# Substitutions in an antibody against a Mor transcription activator family protein

The target is a Mor transcription activator family protein from Lachnospiraceae, possibly a single domain of it.

Target sequence: MSYKKADKILPKELLEMIQQYVEGESIYIPRRTEHRRSWGDGTGIRQEIAARNSMLYRDYQDGTDPHRLADKYCLSLKSVQRILLQERRK

Starting antibody Fv, numbered sequentially along each chain: VH: EVQLVQSGAEVKKPGESLKISCKGSGYTFTDHAIGWVRQMPGKGLEWMGDILIDVDDPYYSEKFKVQVTISADKSISTAYLQWSSLKASDTAMYYCARTQNILSGNLAYWGQGTLVTVSS VL: DIVMTQTPLSLSVTPGQPASISCRSSQSLLDPGGKNFLHWYLQKPGQSPQLLIYEASNRFEGVPDRFSGSGSGTDFTLKISRVEAEDVGVYYCMQGIQVPYTFGQGTKVEIK

This is the structural model for those sequences.
Amino acid sequence: MSYKKADKILPKELLEMIQQYVEGESIYIPRRTEHRRSWGDGTGIRQEIAARNSMLYRDYQDGTDPHRLADKYCLSLKSVQRILLQERRK
Amino acid sequence: EVQLVQSGAEVKKPGESLKISCKGSGYTFTDHAIGWVRQMPGKGLEWMGDILIDVDDPYYSEKFKVQVTISADKSISTAYLQWSSLKASDTAMYYCARTQNILSGNLAYWGQGTLVTVSS
Amino acid sequence: DIVMTQTPLSLSVTPGQPASISCRSSQSLLDPGGKNFLHWYLQKPGQSPQLLIYEASNRFEGVPDRFSGSGSGTDFTLKISRVEAEDVGVYYCMQGIQVPYTFGQGTKVEIK
């Protein structure tokens, strides 16, 4: 299991919200449930993720390959490929 | 080795429900999409839709959107195609197929097909 | 929807002779990354389709080198340099750039 620094992979606003509940500790982030609608409809975090995904797709269209996108956005290759497919289908 | 094994042939009557299955093995099931392809007797291939297994996200061709449900059960590496009420016009061969990768837009590995016959 | 048009729809070939199948799409299949999302499949009699060529020109694993693909944008060609008896079946092109993914009508290849 790899250890990841939250300030390197989370938007600042989300990290600050988490720190209201826990700080200075490691927490387990469970895998997404496939049967749930997006939690927190209309939140600023959802808008930030949508913007990230649009930027990632734009970088792809400008010639950046998926492996480099994974590094740049701190995402797995699988997540990058899924995001690109979902953006293409819009 | 990548294998997709589909459930056996079905003979049904109009109005009956049906759920056919496609079990994947020899790869990480959640890394790929499973697509469904219909071939009516003596006809060509029609892409019906697919499902991104990882996130349980089906996509339907508009032609099939209200006619079928595409789903999966990750715990047993199985994708499903189901009808709530079959029609005689659903008589066809149905193939499942796995993508080369989820971005490839192709169907690299195919199941053996499930023949569905709907008649009175 | 992107319409895929194959020509010819039927082809009868003397063993050992070349064969060529054309596929045209109603829209470009070239993505911004420079890949053509055009794929070729063979369905042998009584069998499932099998992938032959992906992204216009790449042979899939296990596909003999007598099969080759070429083309870009809207015009694509599958060539068989010397047709063998095992090459009999229906060949389909398919676009994978835009959902719904669509196939050509198929080209039946048989030996005369």
């Amino acid at each position: 299991m790899s250890y990841k620094k939250a300030d390197k992979i989370l938007p600042k606003e989300l990290l600050e919200m988490i720190q209201q509940y826990v700080e200075g500790e490691s927490i387990y982030i469970p895998r997404r449930t496939e049967h749930r609608r997006s939690w927190g409809d209309g939140t600023g975090i959802r808008q930030e993720i949508a913007a990230r995904n649009s930027m990632l797709y734009r970088d792809y269209q400008d010639g950046t390959d998926p492996h480099r996108l994974a590094d740049k956005y701190c995402l797995s290759l699988k997540s990058v490929q899924r995001i690109l497919l979902q953006e293409r289908r819009k | 080795e990548v294998q997709l094994v589909q459930s056996g042939a079905e003979v049904k009557k109009p109005g009956e429900s049906l759920k056919i299955s496609c079990k994947g093995s020899g790869y990480t099931f959640t890394d790929h999409a499973i697509g469904w392809v219909r071939q009516m007797p003596g006809k060509g291939l029609e892409w019906m839709g697919d499902i991104l297994i990882d996130v349980d996200d089906p996509y339907y061709s508009e032609k099939f959107k209200v006619q079928v449900t595409i789903s999966a059960d990750k715990s047993i590496s199985t994708a499903y195609l189901q009808w709530s009420s079959l029609k005689a016009s659903d008589t066809a061969m149905y193939y499942c197929a796995r993508t080369q990768n989820i971005l490839s837009g192709n169907l690299a590995y195919w199941g053996q097909g499930t023949l569905v016959t709907v008649s009175s | 929807d992107i319409v895929m048009t194959q020509t010819p729809l039927s082809l009868s070939v003397t063993p050992g002779q070349p064969a060529s199948i054309s596929c045209r799409s109603s829209q470009s299949l070239l993505d911004p990354g420079g890949k053509n999302f055009l794929h070729w499949y063979l369905q042998k009699p009584g069998q499932s389709p099998q992938l032959l060529i992906y992204e216009a020109s790449n042979r899939f694993e296990g596909v003999p080198d007598r099969f080759s693909g070429s083309g870009s944008g809207t015009d694509f060609t599958l060539k068989i340099s010397r047709v063998e008896a095992e090459d009999v079946g229906v060949y389909y092109c398919m676009q994978g750039i835009q959902v719904p993914y669509t196939f050509g009508q198929g080209t039946k290849v048989e030996i005369k």

All structures and binding outcomes here are computed, not measured.

## Round 1: heavy-chain histidine 32 to tyrosine

Problem: What does this CDR-H1 substitution do to the starting design?

Solution: It is predicted to strengthen binding. Neither ring steadily touches the target, but heavy-chain Asn101 now rests against target Gln81, suggesting an indirect effect on loop position. This design becomes the reference, the best so far, on which substitutions are made and judged.

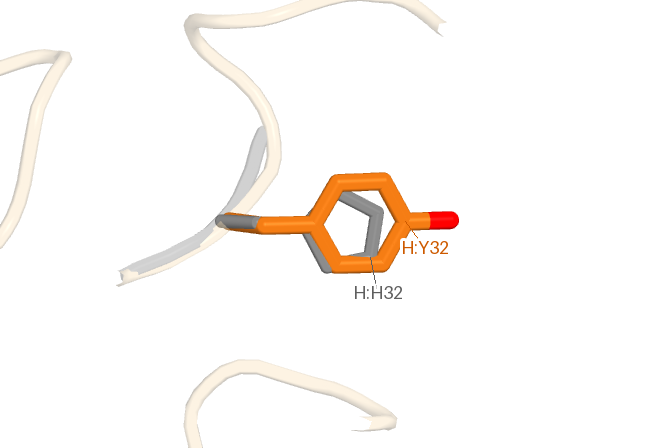
Heavy-chain histidine 32 to tyrosine, old side chain gray and new orange, with no target residue (blue in close-ups) near enough to draw. Each close-up shows one of several predicted models, with close polar atoms joined by dashes; the text counts only contacts that most of the models share.

## Round 2: heavy-chain aspartate 54 to glutamate, valine 55 to aspartate, aspartate 57 to glutamate

Problem: How does a more acidic CDR-H2 fare?

Solution: Computed binding stays about level, so the reference stands. Heavy-chain position 54 moves its salt bridge from target Lys78 to Arg82, Asp55 bonds with target Arg82 and Gln86, and Glu57 keeps the Gln86 hydrogen bond. Lost packing against target Lys78 and Arg88 may offset the gains.

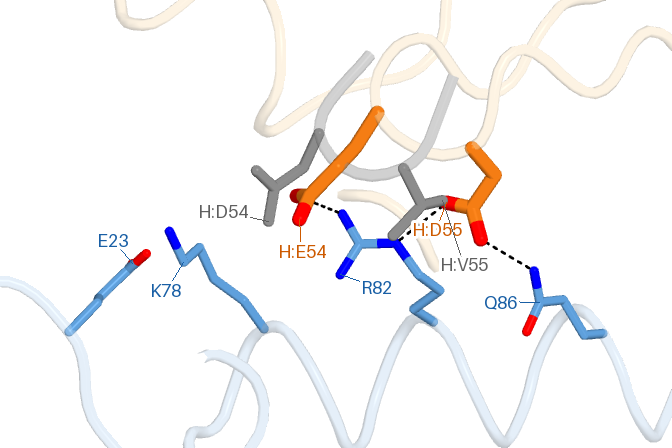
Heavy-chain valine 55 to aspartate and aspartate 54 to glutamate, with target Lys78, Arg82 and Gln86.

## Round 3: heavy-chain leucine 52 to methionine, aspartate 54 to glutamine; light-chain phenylalanine 37 to glutamine, tyrosine 101 to threonine

Problem: What follows from altering CDR-H2 and two light-chain aromatics?

Solution: Computed binding drops sharply, with no reliable pose. The original heavy-chain residues meet target Leu85, Gln86 and Lys78, and the light-chain rings meet Arg88 and Arg89. No single substitution can be blamed.

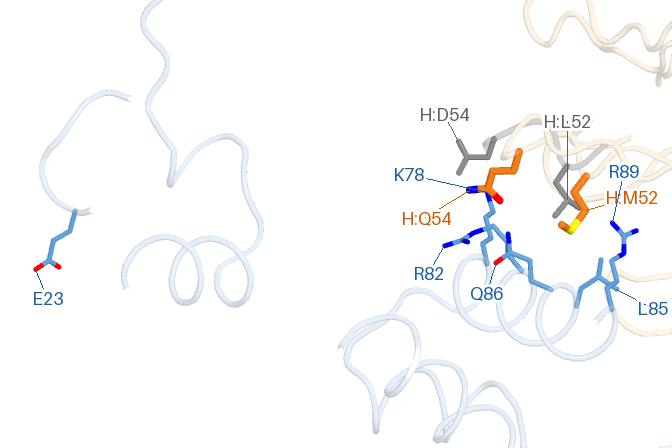
Heavy-chain leucine 52 to methionine and aspartate 54 to glutamine, with target Lys78, Leu85 and Gln86.

## Round 4: heavy-chain leucine 52 to glycine, aspartate 57 to arginine; light-chain proline 32 to arginine, glycine 33 to histidine

Problem: How does the target respond to a more basic CDR-H2 and CDR-L1?

Solution: A much weaker binder is expected, and its placement is uncertain. Glycine removes the side chain lying on target Leu85 and Gln86, and the arginines plausibly repel this already basic surface.

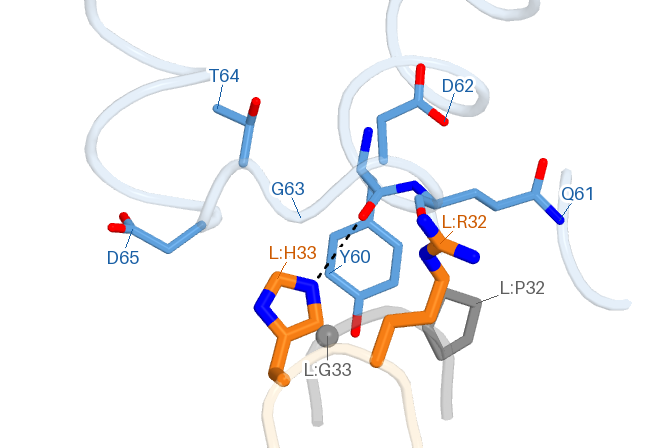
Light-chain proline 32 to arginine and glycine 33 to histidine, with target Tyr60 and Gln61.

## Round 5: heavy-chain leucine 103 to threonine; light-chain aspartate 31 to isoleucine, phenylalanine 37 to glutamine

Problem: What happens when polarity is redistributed across CDR-H3 and CDR-L1?

Solution: This is predicted to weaken binding greatly, leaving no dependable pose. In the reference, heavy-chain Leu103 covers target Gln81, Leu84 and Leu85, while light-chain Asp31 and Phe37 hold target Arg88. Losing both hydrophobic bulk and a salt bridge probably hurts.

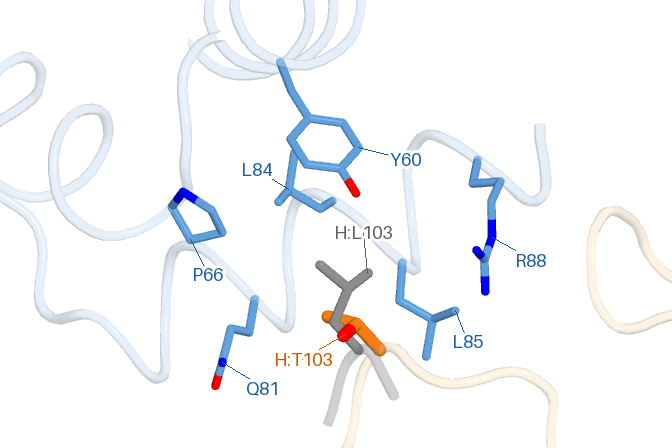
Heavy-chain leucine 103 to threonine, with target Gln81, Leu84 and Leu85.

## Round 6: heavy-chain tyrosine 32 to histidine, aspartate 57 to glutamate; light-chain proline 32 to glycine, phenylalanine 37 to tyrosine

Problem: What if histidine returns alongside CDR-H2 and CDR-L1 substitutions?

Solution: Predicted binding hardly moves, and the reference stays. Light-chain Gly32 only grazes target Tyr60 and Gln61, where proline packs, but light-chain Tyr37 adds hydrogen bonds to target Tyr60 and Arg88. Gains and losses may cancel.

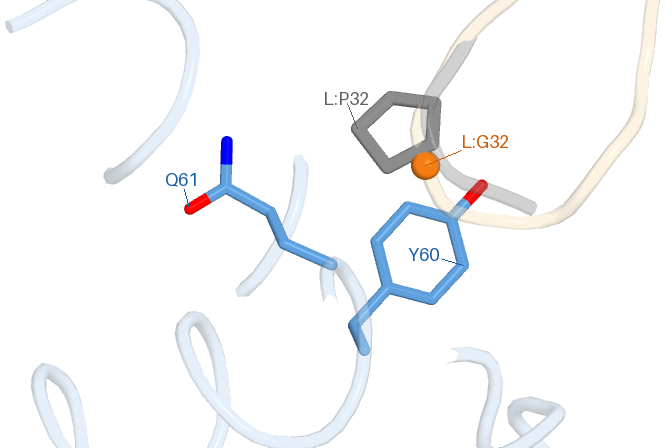
Light-chain proline 32 to glycine, with target Tyr60 and Gln61.

## Round 7: heavy-chain leucine 52 to tyrosine, valine 55 to glutamate, tyrosine 59 to glutamate

Problem: How does CDR-H2 fare with a relocated ring and two more acids?

Solution: Computed binding falls steeply, despite a salt bridge from heavy-chain Glu55 to target Arg82. Heavy-chain Tyr52 lies on target Arg82 instead of Leu85 and Gln86, and heavy-chain Asp57 loses its Gln86 hydrogen bond. The ring may fit poorly in leucine's place.

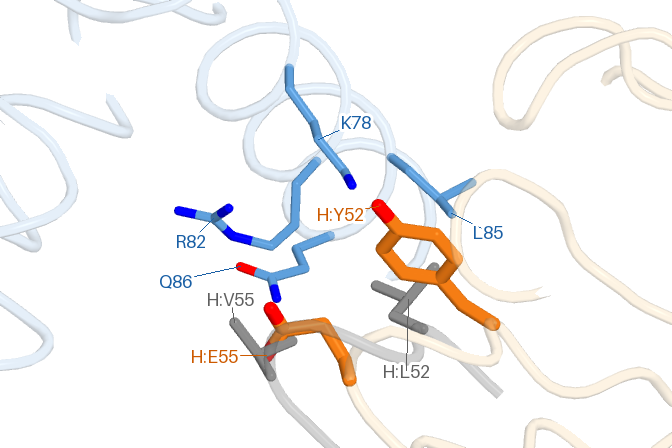
Heavy-chain leucine 52 to tyrosine and valine 55 to glutamate, with target Arg82, Leu85 and Gln86.

## Round 8: heavy-chain aspartate 31 to serine, valine 55 to isoleucine; light-chain tyrosine 101 to tryptophan

Problem: What comes of a smaller CDR-H1 residue and larger ones in CDR-H2 and CDR-L3?

Solution: The design is expected to be a far weaker binder. Heavy-chain Ile55 still touches target Arg82, but serine gives up the salt bridge to target Lys78, and tryptophan the hydrogen bond to Arg89. Packing on target Gln81 and Gln86 also thins, so the cost may be cumulative.

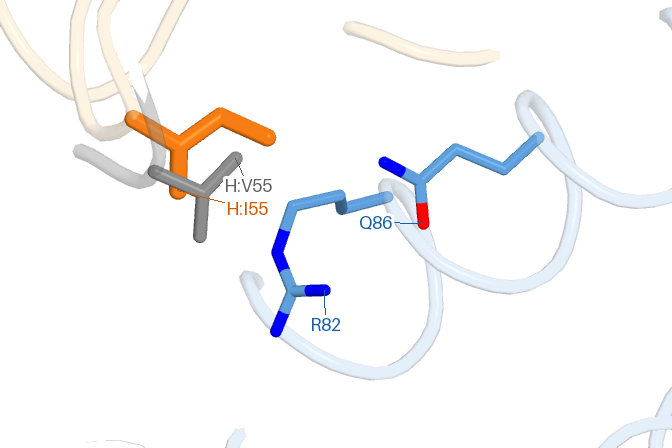
Heavy-chain valine 55 to isoleucine, with target Arg82 and Gln86.

## Round 9: heavy-chain aspartate 50 to isoleucine, isoleucine 102 to leucine; light-chain proline 32 to leucine

Problem: What do these aliphatic replacements in CDR-H2, CDR-H3 and CDR-L1 do?

Solution: They are predicted to weaken binding severely, and no trustworthy pose emerges. Isoleucine cannot reproduce the salt bridge from heavy-chain Asp50 to target Arg89. That is a plausible cause, though either leucine could also disturb packing.

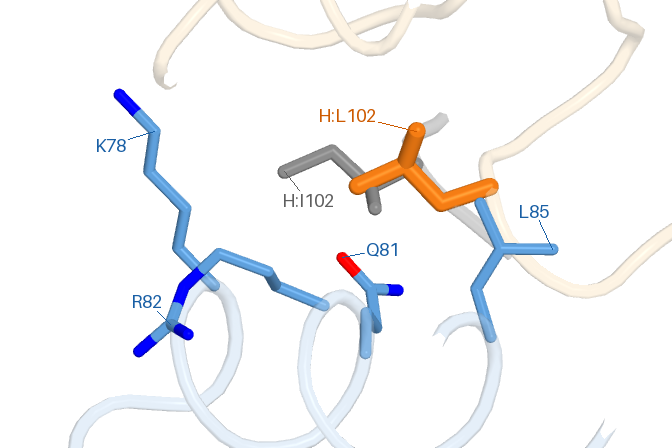
Heavy-chain isoleucine 102 to leucine, with target Lys78, Gln81 and Arg82.

## Round 10: heavy-chain valine 55 to isoleucine, asparagine 101 to serine; light-chain proline 32 to tyrosine

Problem: What if side chains in the same three loops change size but not charge?

Solution: Computed binding goes far down. The original residues rest on target Arg82, Gln81, Tyr60 and Gln61, but without a reliable new pose, contacts cannot explain the drop.

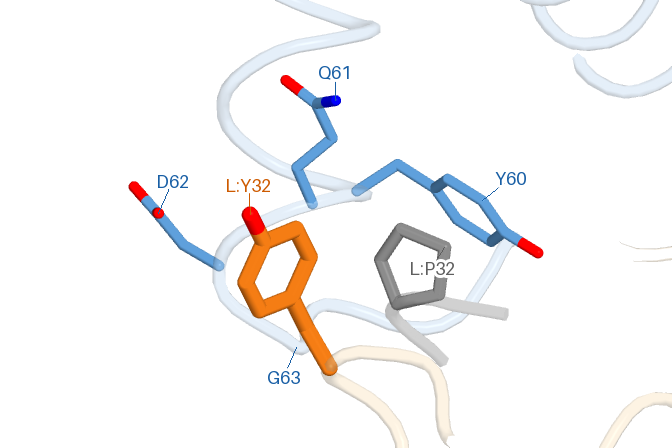
Light-chain proline 32 to tyrosine, with target Tyr60 and Gln61.

## Round 11: heavy-chain aspartate 54 to glutamate, valine 55 to aspartate, isoleucine 102 to valine; light-chain glycine 96 to alanine

Problem: How do two substitutions from round 2 behave with small CDR-H3 and CDR-L3 changes?

Solution: A stronger binder is expected, and all four enter the reference. Heavy-chain Asp55 replaces valine's packing with a salt bridge to target Arg82 and a hydrogen bond to Gln86. The shorter heavy-chain Val102 keeps only target Gln81, while light-chain Ala96, light-chain Ile97 and heavy-chain Leu103 gain backbone hydrogen bonds to target Arg88. These gains apparently outweigh the lost salt bridges to target Lys78, though no substitution is isolated.

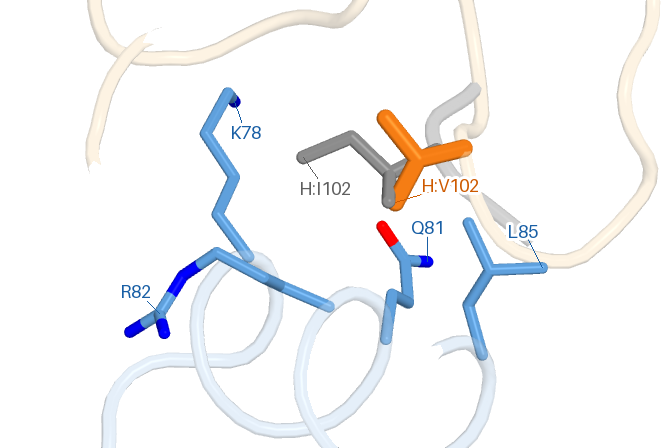
Heavy-chain isoleucine 102 to valine, with target Lys78, Gln81, Arg82 and Leu85.

## Round 12: heavy-chain leucine 52 to tryptophan

Problem: What does a large ring do here on its own?

Solution: Computed binding goes down. Like tyrosine in round 7, tryptophan leaves target Leu85 and Gln86 for Arg82, and heavy-chain Asp57 loses its hydrogen bond to Gln86. This spot on the target helix seems to suit leucine's shape better than a bulky ring.

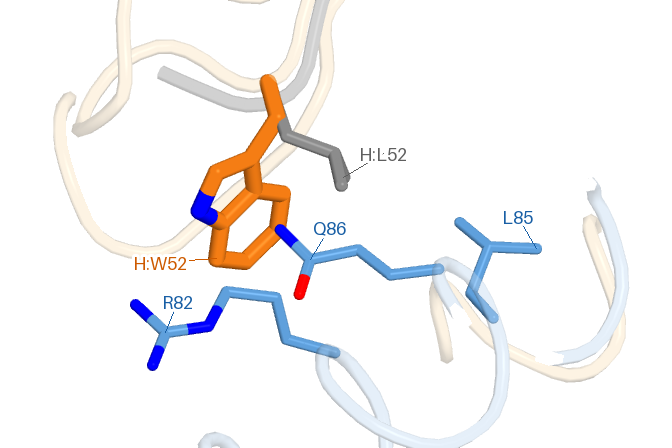
Heavy-chain leucine 52 to tryptophan, with target Arg82, Leu85 and Gln86.

## Round 13: heavy-chain asparagine 101 to aspartate; light-chain proline 32 to tyrosine, phenylalanine 37 to glycine, phenylalanine 60 to tyrosine

Problem: How does a CDR-H3 acid combine with changes in CDR-L1 and CDR-L2?

Solution: The set is predicted to weaken binding markedly. Light-chain Tyr32 preserves proline's contacts, and light-chain position 60 still has no steady contact. Light-chain Gly37 and Ala96, however, lose hold of target Arg88, a likely contributor, and contacts with target Tyr60 and Gln86 are lost elsewhere.

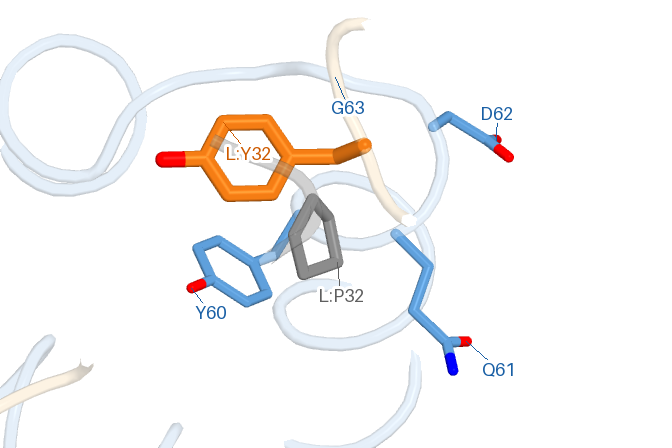
Light-chain proline 32 to tyrosine, with target Tyr60 and Gln61.

## Round 14: heavy-chain aspartate 55 to serine; light-chain phenylalanine 37 to leucine, tyrosine 101 to tryptophan

Problem: What follows from replacing a CDR-H2 acid and two light-chain rings?

Solution: Predicted binding is about unchanged, and the reference remains. Heavy-chain Ser55 keeps the hydrogen bond to target Gln86 but loses the Arg82 salt bridge. The new light-chain residues only brush target Arg88 and Arg89, though a salt bridge from light-chain Asp31 to Arg88 may compensate.

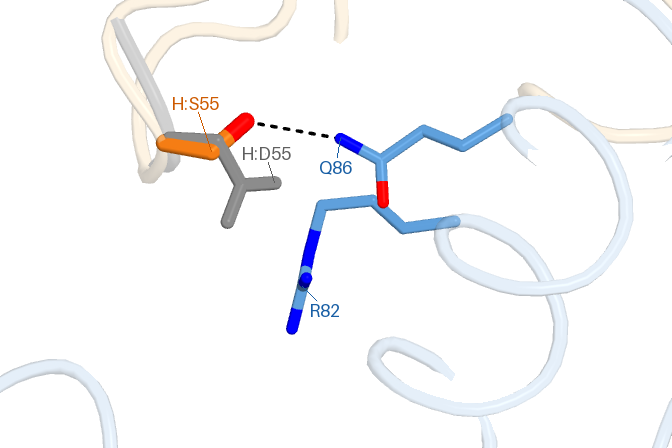
Heavy-chain aspartate 55 to serine, with target Arg82 and Gln86.

## Round 15: heavy-chain aspartate 55 to glutamate, glutamine 100 to glutamate; light-chain valine 99 to proline

Problem: What do two glutamates and a CDR-L3 proline bring?

Solution: Computed binding holds roughly steady, so none is kept. Heavy-chain Glu55 retains the salt bridge to target Arg82, heavy-chain Glu100 finds no steady partner, and proline gives up valine's contact with target Arg89.

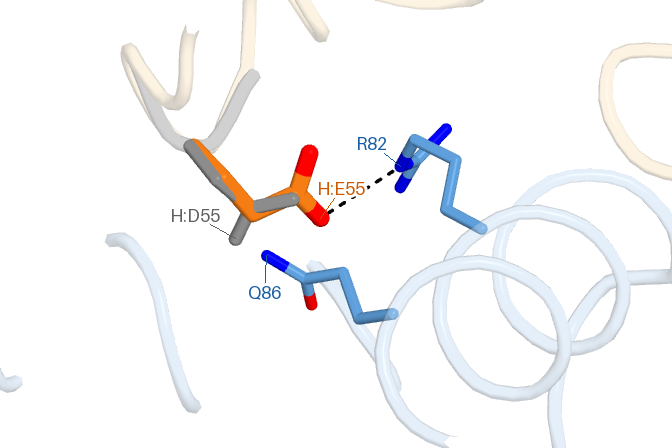
Heavy-chain aspartate 55 to glutamate, with target Arg82 and Gln86.

## Round 16: heavy-chain aspartate 57 to glutamate, threonine 99 to valine, glutamine 100 to glutamate

Problem: How does a longer CDR-H2 acid pair with changes early in CDR-H3?

Solution: Computed binding goes up, and all three join the reference. Their own contacts explain little: Glu57 keeps the hydrogen bond to target Gln86, Val99 has no steady contact, and Glu100 skims target Lys78. Heavy-chain Asn101 and Val102 gain packing on target Gln81 and Leu85, respectively, so CDR-H3 may sit better despite some losses elsewhere.

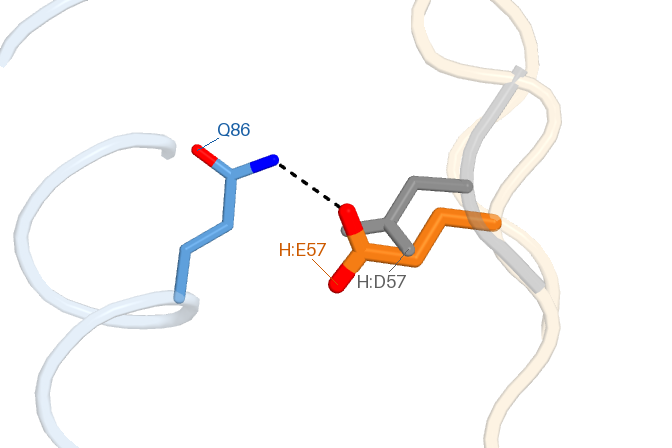
Heavy-chain aspartate 57 to glutamate, with target Gln86.

## Round 17: heavy-chain aspartate 31 to isoleucine, asparagine 101 to proline, valine 102 to tyrosine; light-chain isoleucine 97 to arginine

Problem: What happens when CDR-H1, CDR-H3 and CDR-L3 change together?

Solution: A much weaker binder is expected. Proline loses asparagine's hydrogen bond to target Gln81, and tyrosine loses valine's packing on target Arg82 and Leu85. Light-chain Arg97 makes a backbone hydrogen bond to target Arg88 but brings like charges close, which may add to the cost.

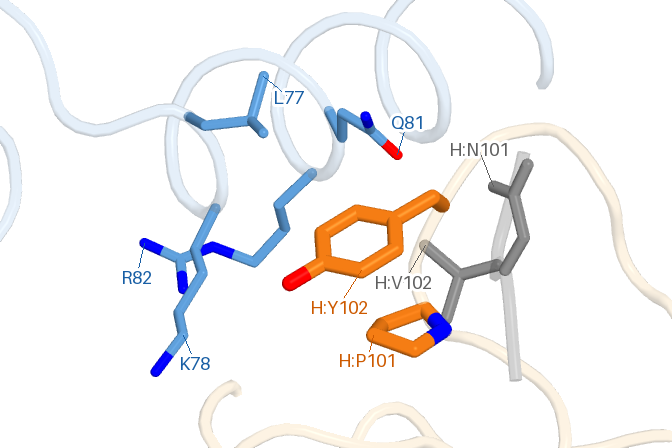
Heavy-chain valine 102 to tyrosine and asparagine 101 to proline, with target Lys78, Gln81 and Arg82.

## The final design and what the target wants

The round 16 design is the best overall and is predicted to bind far more strongly than the start. It carries heavy-chain Tyr32, Glu54, Asp55, Glu57, Val99, Glu100 and Val102, plus light-chain Ala96.

Final sequence: VH: EVQLVQSGAEVKKPGESLKISCKGSGYTFTDYAIGWVRQMPGKGLEWMGDILIEDDEPYYSEKFKVQVTISADKSISTAYLQWSSLKASDTAMYYCARVENVLSGNLAYWGQGTLVTVSS VL: DIVMTQTPLSLSVTPGQPASISCRSSQSLLDPGGKNFLHWYLQKPGQSPQLLIYEASNRFEGVPDRFSGSGSGTDFTLKISRVEAEDVGVYYCMQAIQVPYTFGQGTKVEIK

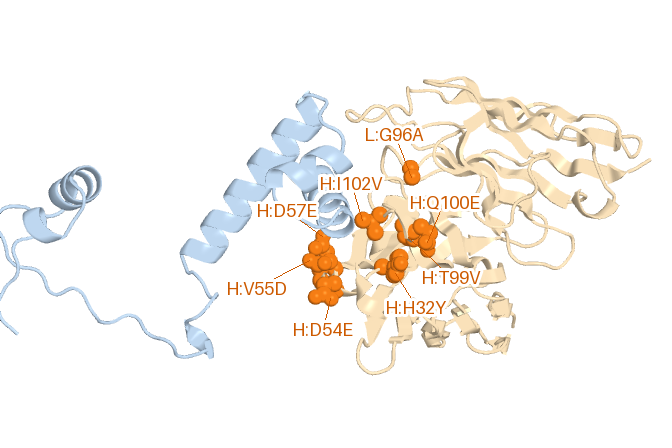
The final complex, target pale blue and binder pale orange, with side chains that differ from the start as orange spheres.

The predictions favor an aliphatic center, with heavy-chain Leu52, Val102 and Leu103 against the target helix from Gln81 to Gln86. Around it they favor acids and hydrogen-bonding groups: heavy-chain Asp50 and light-chain Tyr101 for target Arg89, heavy-chain Asp55 for Arg82 and Gln86, heavy-chain Glu57 for Gln86, and heavy-chain Asn101 for Gln81. Target Arg88 takes backbone hydrogen bonds, while light-chain Asp31 and Pro32 cover target Tyr60. Heavy-chain position 55 also tolerates serine or glutamate in some combinations, and extra acid does not guarantee a gain.

The clearest thing to avoid is a bulky ring at heavy-chain position 52. With less certainty, because the substitutions come in groups, the predictions also disfavor adding arginines near this basic surface, putting glycine or glutamine at light-chain position 37, and removing several polar contacts at once.